The target is a bacterial DUF433 domain-containing protein.

Target sequence: MSDNDLLSRISIDPNICFGKPCIRGHRIWVSLILDYLAGGTTIEEVLEAYPSIEREDVLACIAYGAEMVRDVFVELPLTKKKEASA

Starting nanobody (VHH), numbered sequentially along the chain: QVQLVESGGGLVQAGASLRLSCAASGSFDGIIIYGMGWYRQAPGKQRELVAAILAETDSTNYADSVKGRFTISRDRAKNMVYLQMNSLKPEDTAVYYCNFLIEEGSDIRDSWGQGTQVTVSS

The two are predicted to dock like this:
């Protein structure tokens, strides 16, 4: 499985989804999918919520996230230690 | 069904300001709003994104041609979206359309208003 094959499933077009990255052919933001996964939603649950997309589309969102951070050497803007968010 | 109605367009001279409003009405049962924005279409040109605001975070994005001059905002309680247009130029002349990105069931789609004309004379 190639990240280039998965990344072809992602569309960035100013006239679609307010120009945010989305799954090609759908109006589903990459960030929406990643937020679901980060919140503990399984890939299977995502596919049940959006039956028009495929597992490879969800994997493409993950691959997009990985690509965006692959060569970044930017410190996180952590100003203070705080109580953990629950 | 969600219905969008724009208002506040008109004829103004260059350098003037206008404030566009978009009222969302109708049934919101079973609807999630992901984002709201303004597009514009000048005669003979393709429709282009002007400004957007994300429903959850209020994060905003602007076309380069309007940065620093236009401001998008919203009123959550009234389901209103606004576009403050300052320092208007003849190049801003267009029909301005309100757009919501919404989810109903498993379908995510655009909902559009009918448009309001903005004309900026030199």
């Amino acid at each position: 499985m190639s990240d280039n094959d998965l990344l072809s499933r992602i569309s960035i077009d100013p006239n679609i989804c307010f120009g945010k990255p989305c799954i090609r052919g759908h109006r589903i933001w990459v960030s929406l999918i990643l937020d679901y996964l980060a919140g503990g939603t399984t890939i299977e649950e995502v596919l049940e919520a959006y039956p028009s997309i495929e597992r490879e589309d969800v994997l493409a969102c993950i691959a997009y996230g990985a690509e965006m951070v692959r060569d970044v050497f930017v410190e996180l803007p952590l100003t203070k230690k705080k109580e953990a968010s629950a | 069904q969600v219905q969008l109605v724009e208002s506040g367009g008109g004829l103004v001279q260059a350098g003037a300001s206008l404030r566009l409003s978009c009222a969302a009405s109708g049934s919101f049962d079973g609807i999630i709003i992901y984002g709201m924005g303004w597009y514009r279409q000048a005669p003979g040109k393709q429709r282009e994104l002007v400004a957007a605001i994300l429903a959850e975070t209020d994060s905003t994005n602007y076309a380069d041609s309007v940065k620093g001059r236009f401001t998008i905002s919203r009123d959550r309680a009234k389901n209103m979206v606004y576009l403050q247009m300052n320092s208007l130029k003849p190049e801003d002349t267009a029909v301005y359309y309100c757009n919501f990105l919404i989810e109903e069931g498993s379908d995510i789609r655009d909902s559009w208003g009918q448009g309001t004309q903005v004309t900026v004379s030199s």

All structures and outcomes here are computed predictions, and none has been tested by experiment.

The first variant makes the mutation Leu101→Arg in the nanobody's CDR3, where the leucine lies against the target's Phe18, Arg27 and Trp29. It ranks far worse than the starting design, which remains the reference. The model finds no convincing way to dock it. Arginine probably fits badly because it puts a long, charged side chain among aromatic rings and beside another positive charge.

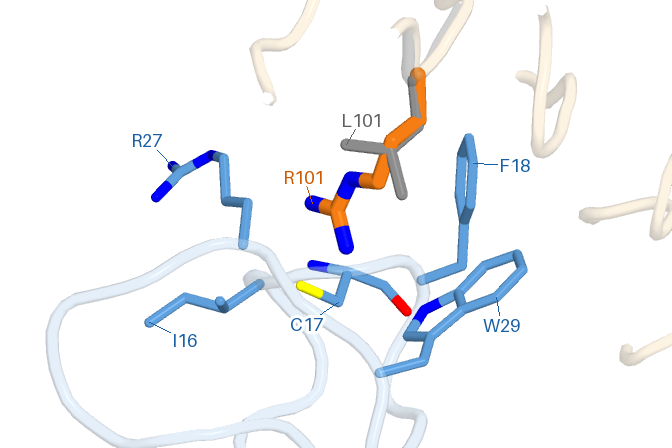
Leu101→Arg laid onto the reference pose near target Phe18, Arg27 and Trp29, with the old side chain gray, the new one orange and target residues blue. These views use one predicted model apiece and draw its polar contacts as dashes; the text goes by what most predictions agree on, which may be fewer bonds.

Leu101→Ala shortens the same side chain, which touches target Phe18, Arg27 and Trp29, to a methyl group. The variant is a much poorer predicted binder and also lacks a reliable pose. Since alanine adds neither charge nor bulk, the two results together suggest that this space needs to be filled by a sizeable nonpolar group.

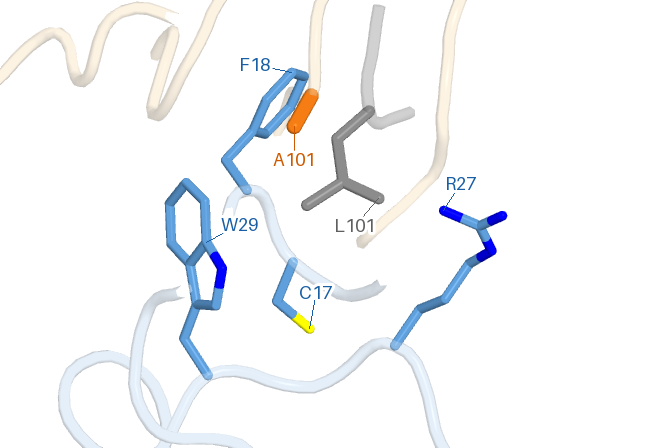
Leu101→Ala with target Cys17, Phe18, Arg27 and Trp29.

In CDR2, Leu54→Ile rearranges a side chain that rests on the target's Lys20 and Trp29. This mutation is expected to enhance affinity greatly, and the variant becomes the reference. Isoleucine keeps the same partners, while hydrogen bonds appear elsewhere, from binder Asn61 to the backbone of target Phe18 and from binder Ser106 to the backbone of target Ala49. Branching closer to the main chain may steady the loop and seat the whole nanobody better, though the local contacts do not explain the gain.

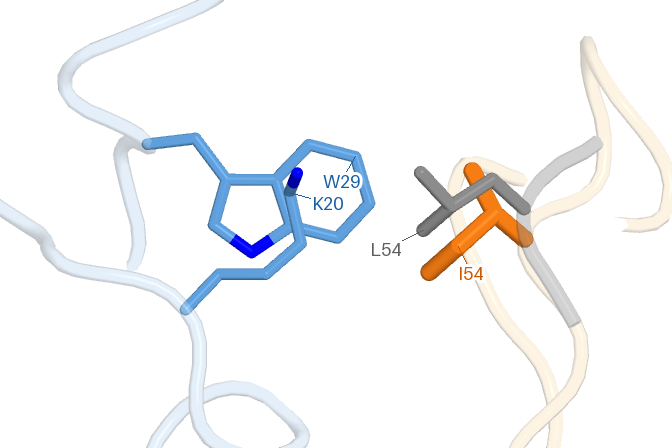
Leu54→Ile beside target Lys20 and Trp29.

Asn99→Tyr places a large ring at the base of CDR3, where the asparagine touches the target's Phe18. By the score, the variant is inferior to the reference. Tyrosine still contacts Phe18, but binder Tyr39 and Asn61 lose their hydrogen bonds to that residue's backbone, and the backbone of binder Leu49 loses its bond to target Asn15. The extra bulk probably nudges this target loop away from its polar partners.

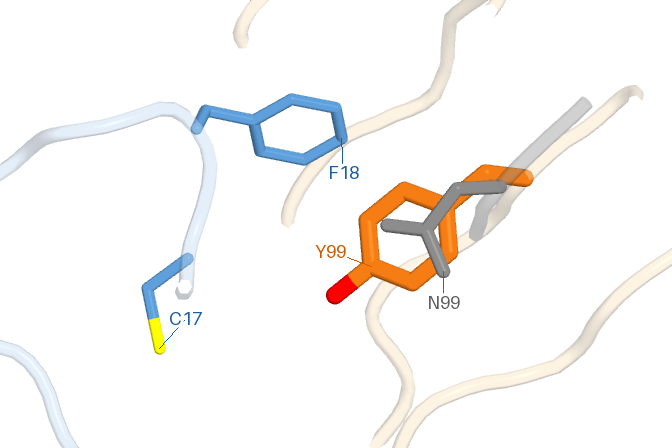
Asn99→Tyr with target Cys17 and Phe18.

Asn99→Asp keeps the size of the side chain next to target Phe18 and gives it a negative charge. The variant ranks better and takes over as the reference, so Ile54 and Asp99 are both carried forward. Aspartate touches Phe18 just as asparagine does, and the contacts offer no explanation. It may benefit from the positive charge of target Arg27 in the vicinity while avoiding the crowding suspected for tyrosine, but no new salt bridge is seen.

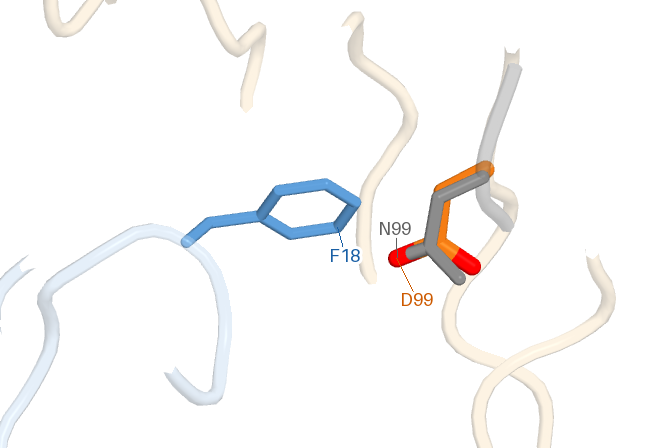
Asn99→Asp next to target Phe18.

Asp29→Ser removes a charge from CDR1, at a residue with no consistent contact with the target. The ranking is essentially unchanged, and the reference keeps Asp29. Serine makes no lasting contact either, which is probably why the exchange matters so little.

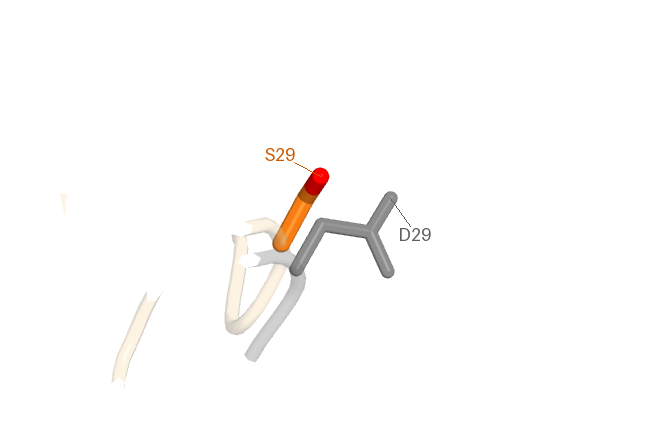
Asp29→Ser, with no target residue near enough to be drawn.

Further along CDR1, Tyr34→Trp enlarges a ring that lies against the target's Trp29 and Leu32. By the model, this variant is less likely to bind than the reference. Tryptophan keeps those partners and also reaches target Ile28, so a wider contact is not necessarily a more favorable one. The site may suit the shape of tyrosine more closely, although the contacts leave the cause open.

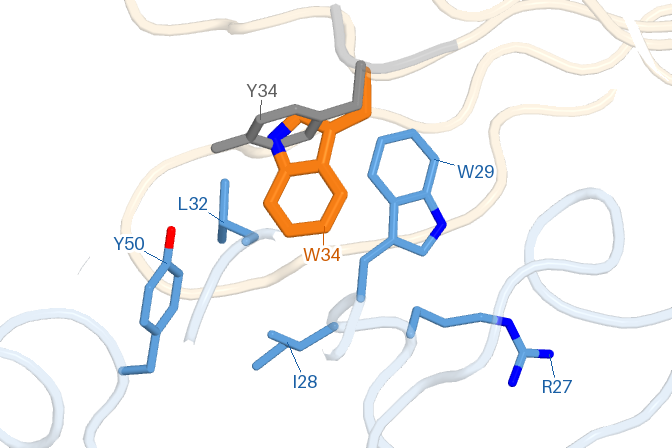
Tyr34→Trp among target Ile28, Trp29, Leu32 and Tyr50.

Ile102→Leu changes the branching of a CDR3 residue that has no stable partner on the target. The variant is about as good a predicted binder as the reference, and the mutation is not kept. Leucine likewise stays out of the interface, so a conservative change here seems to go unnoticed even beside the sensitive Leu101.

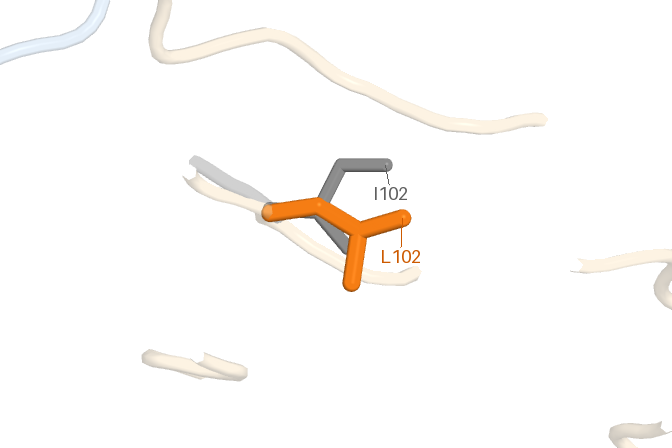
Ile102→Leu, with no target residue within drawing range.

Ile54→Asp puts a short, acidic side chain in place of the CDR2 isoleucine that contacts target Lys20 and Trp29. It is expected to reduce affinity sharply. No dependable complex is predicted, even though an acid might in principle pair with the lysine. The likely reason is that this position needs hydrocarbon to lie against the tryptophan ring and the nonpolar stem of the lysine.

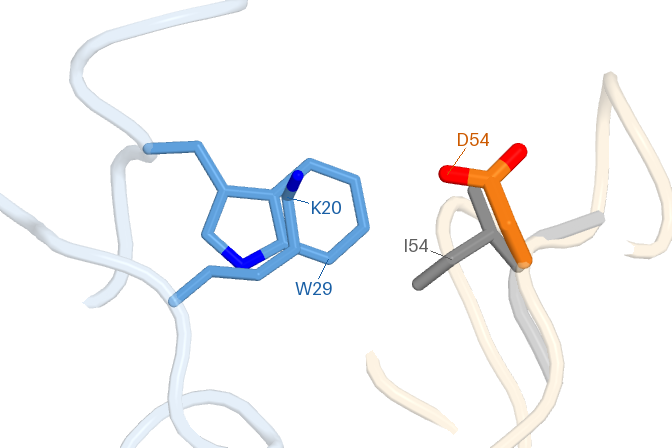
Ile54→Asp overlaid on the reference pose, with target Lys20 and Trp29.

Tyr34→Leu trades the CDR1 ring that meets target Trp29 and Leu32 for a smaller aliphatic group. This variant ranks far below the reference. Leucine reaches only Trp29, and other contacts move too: binder Ile108 leaves target Tyr50, binder Leu49 loses its backbone hydrogen bond to target Asn15, and binder Tyr39 gains a bond to the backbone of target Pro14. With both a larger and a smaller replacement ranking worse, tyrosine appears to have the right reach and shape for this patch.

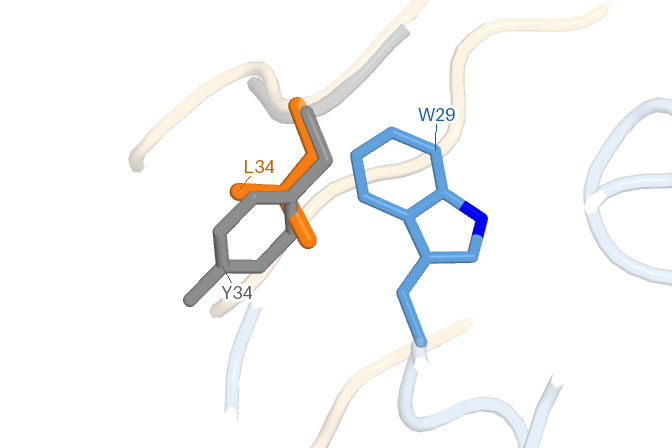
Tyr34→Leu with target Trp29, the old binder laid onto the new pose.

In CDR3, Glu103→Tyr replaces a glutamate that both leans on the target's Tyr50 and forms a hydrogen bond with it. The result is a far poorer predicted binder. The new tyrosine still touches Tyr50 but bonds to the backbone of target Ala49 instead. Binder Asp107 gains a hydrogen bond to target Ser52, while binder Asn61 loses its bond to the Phe18 backbone. The new bonds apparently do not make up for the old ones, perhaps because the ring alters how the nanobody sits.

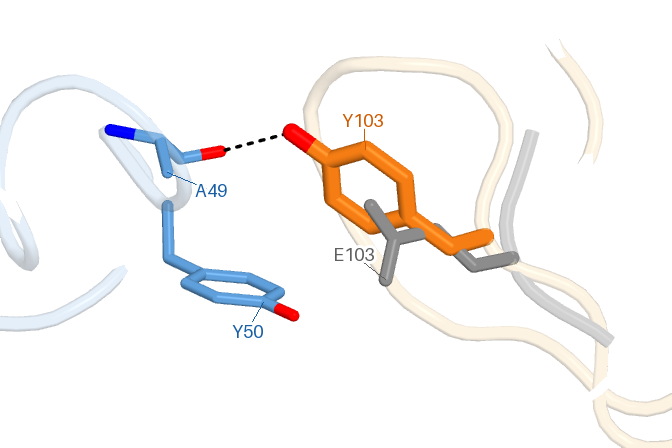
Glu103→Tyr beside target Ala49 and Tyr50.

Ile54→Arg tries a long, basic side chain where isoleucine meets target Lys20 and Trp29. By the score it is greatly inferior, and the model cannot place it on the target with confidence. Repulsion from Lys20 could contribute, but aspartate also does badly here, so the loss of a compact hydrophobic contact is the simpler explanation for both.

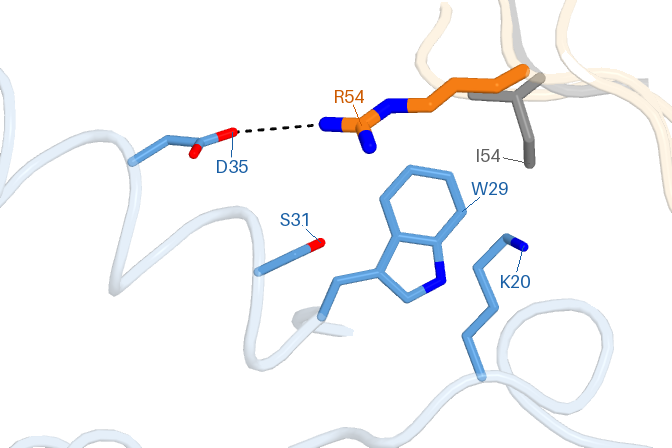
Ile54→Arg laid onto the reference pose near target Lys20, Trp29, Ser31 and Asp35.

Ile108→Glu introduces an acid at a CDR3 position that nestles against the target's Arg27, Ile28 and Tyr50. The model makes this variant much less likely to bind. The nanobody shifts on the target, and the glutamate holds no consistent contact. Target Arg27 now forms its salt bridge with binder Asp99 in place of binder Asp110. Isoleucine probably anchors this part of the loop through nonpolar packing, which a carboxylate cannot supply even with an arginine nearby.

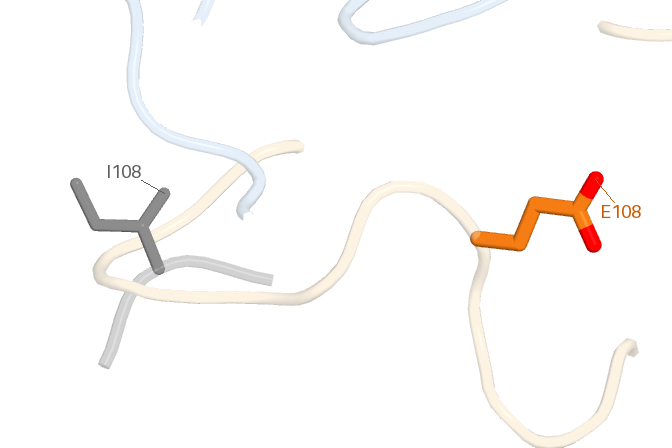
Ile108→Glu, with the old binder laid onto the new pose and no target residue close enough to show.

Gly35→Met adds a side chain in CDR1, where the glycine only grazes target Phe18 and Trp29. The variant ranks far worse, and no credible pose emerges. Methionine often suits aromatic neighbors, but there may be no room for it here. Glycine's light contact could mean that it leaves space the target's rings need.

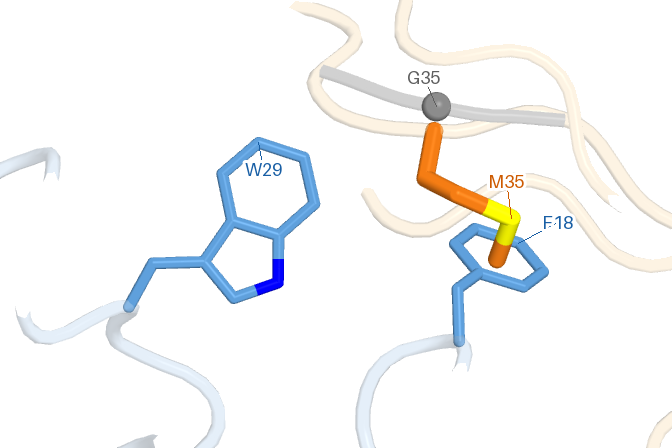
Gly35→Met overlaid on the reference pose, with target Phe18 and Trp29.

Asp110→Tyr puts a neutral ring in place of the CDR3 aspartate that forms a salt bridge with the target's Arg27. A large reduction in affinity is expected. The predicted docking becomes uncertain, plausibly because the arginine loses its charged partner and a bulkier group has to fit beside it.

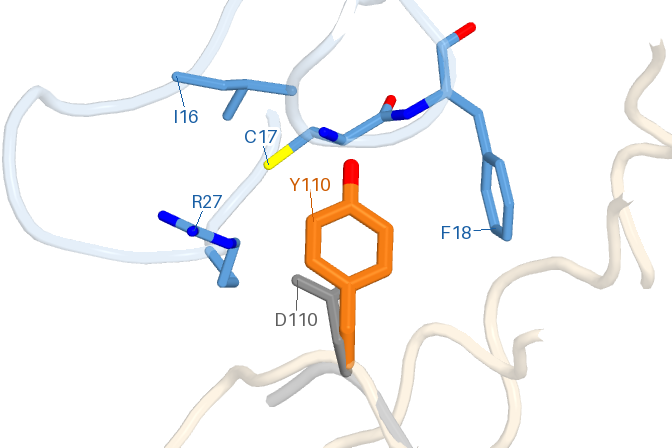
Asp110→Tyr laid onto the reference pose near target Cys17, Phe18 and Arg27.

Asp110→Lys reverses the charge of that same partner of target Arg27. This too is a much poorer predicted binder, without a trustworthy pose. Lysine may repel the arginine, but the neutral tyrosine also loses heavily, which points to the missing salt bridge as the shared cause.

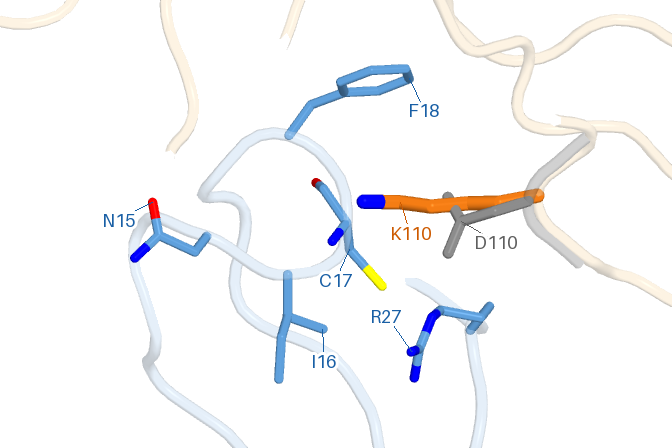
Asp110→Lys laid onto the reference pose near target Asn15, Phe18 and Arg27.

Leu101→Arg is now made in the reference carrying Ile54 and Asp99, where the leucine still lies against target Phe18, Arg27 and Trp29. Once again the variant is far inferior by the score, and the model settles on no reliable complex. The gains at other positions do not seem to relax the need for a nonpolar residue here.

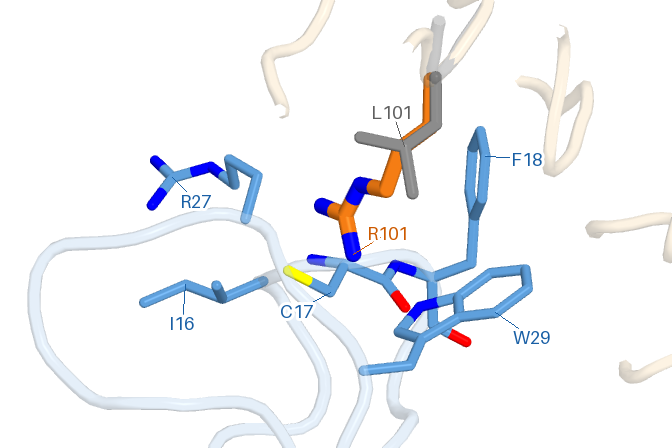
Leu101→Arg overlaid on the reference pose, with target Cys17, Phe18, Arg27 and Trp29.

In CDR2, Asn61→Asp changes an amide that forms a hydrogen bond with the backbone of target Phe18. The variant is far less likely to bind, by the model, and cannot be docked with any assurance. Asparagine can donate a hydrogen bond and charged aspartate cannot, so if the partner is the backbone carbonyl, the mutation sets two acceptors face to face. The same exchange that is favored at position 99 is thus costly in a different setting.

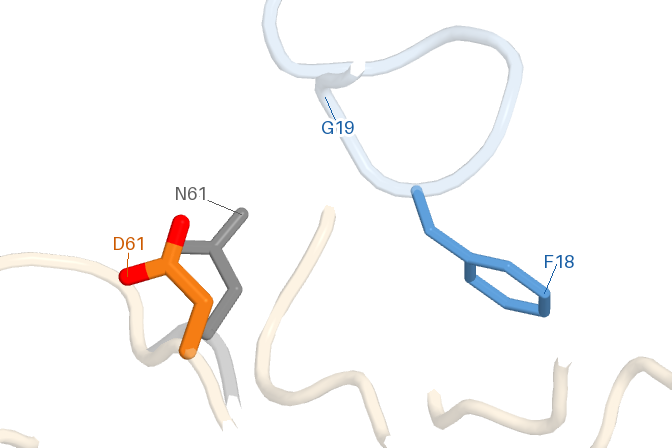
Asn61→Asp laid onto the reference pose beside target Phe18 and Gly19.

Gly37→Asn adds a small polar side chain at the end of CDR1, where the glycine just brushes target Phe18. It ranks far worse than the reference, with no well-defined pose. As at binder position 35, the likely problem is that a side chain takes up room needed by the phenylalanine ring.

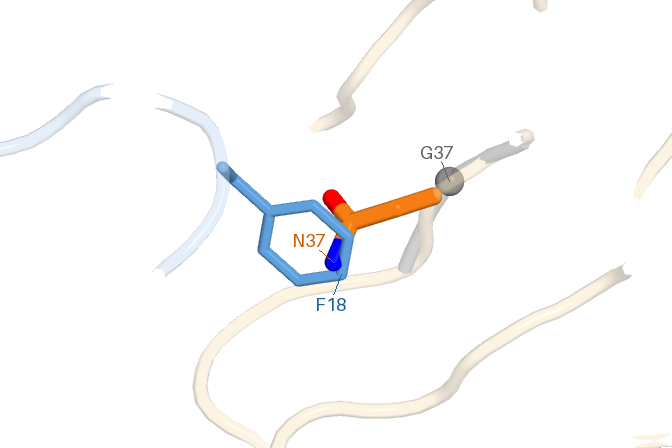
Gly37→Asn overlaid on the reference pose, with target Phe18.

The best design overall carries Leu54→Ile and Asn99→Asp. It is a far better predicted binder than the starting nanobody, although confidence in its modelled interface is only moderate.

Final sequence: QVQLVESGGGLVQAGASLRLSCAASGSFDGIIIYGMGWYRQAPGKQRELVAAIIAETDSTNYADSVKGRFTISRDRAKNMVYLQMNSLKPEDTAVYYCDFLIEEGSDIRDSWGQGTQVTVSS

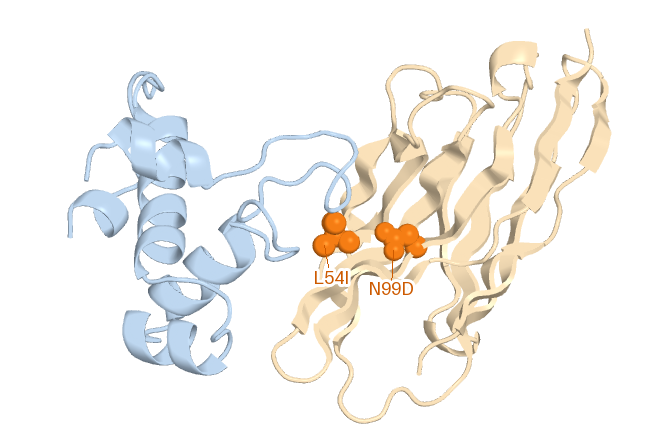
The final complex, with the target pale blue, the binder pale orange and the side chains that differ from the start as orange spheres.

The predictions favor a binder that closely surrounds the target's Phe18. Binder Tyr39, Leu49, Ala52, Asp99 and Leu101 line this site, and Gly35 and Gly37 appear to leave it room. The same target loop is held by hydrogen bonds from binder Tyr39 and Asn61 to the Phe18 backbone, and from the binder's Leu49 backbone to target Asn15. Position 61 does better with an amide than an acid, and position 99 with a small residue, aspartate being the best of those tried.

Around target Trp29, the model prefers well-fitted hydrophobic side chains on the binder: tyrosine at 34, isoleucine at 54 and leucine at 101. Binder Ile108 extends the nonpolar contact to target Arg27, Ile28 and Tyr50. The favored acidic partners are binder Asp110 for target Arg27 and binder Glu103 for target Tyr50. Binder positions 29 and 102 tolerate the mild changes tried, without gain. The predictions argue against charge at binder positions 54, 101 and 108, against shrinking the side chains at 34 or 101, against adding bulk at 34, 35, 37 or 99, and against giving up the acids at 103 and 110.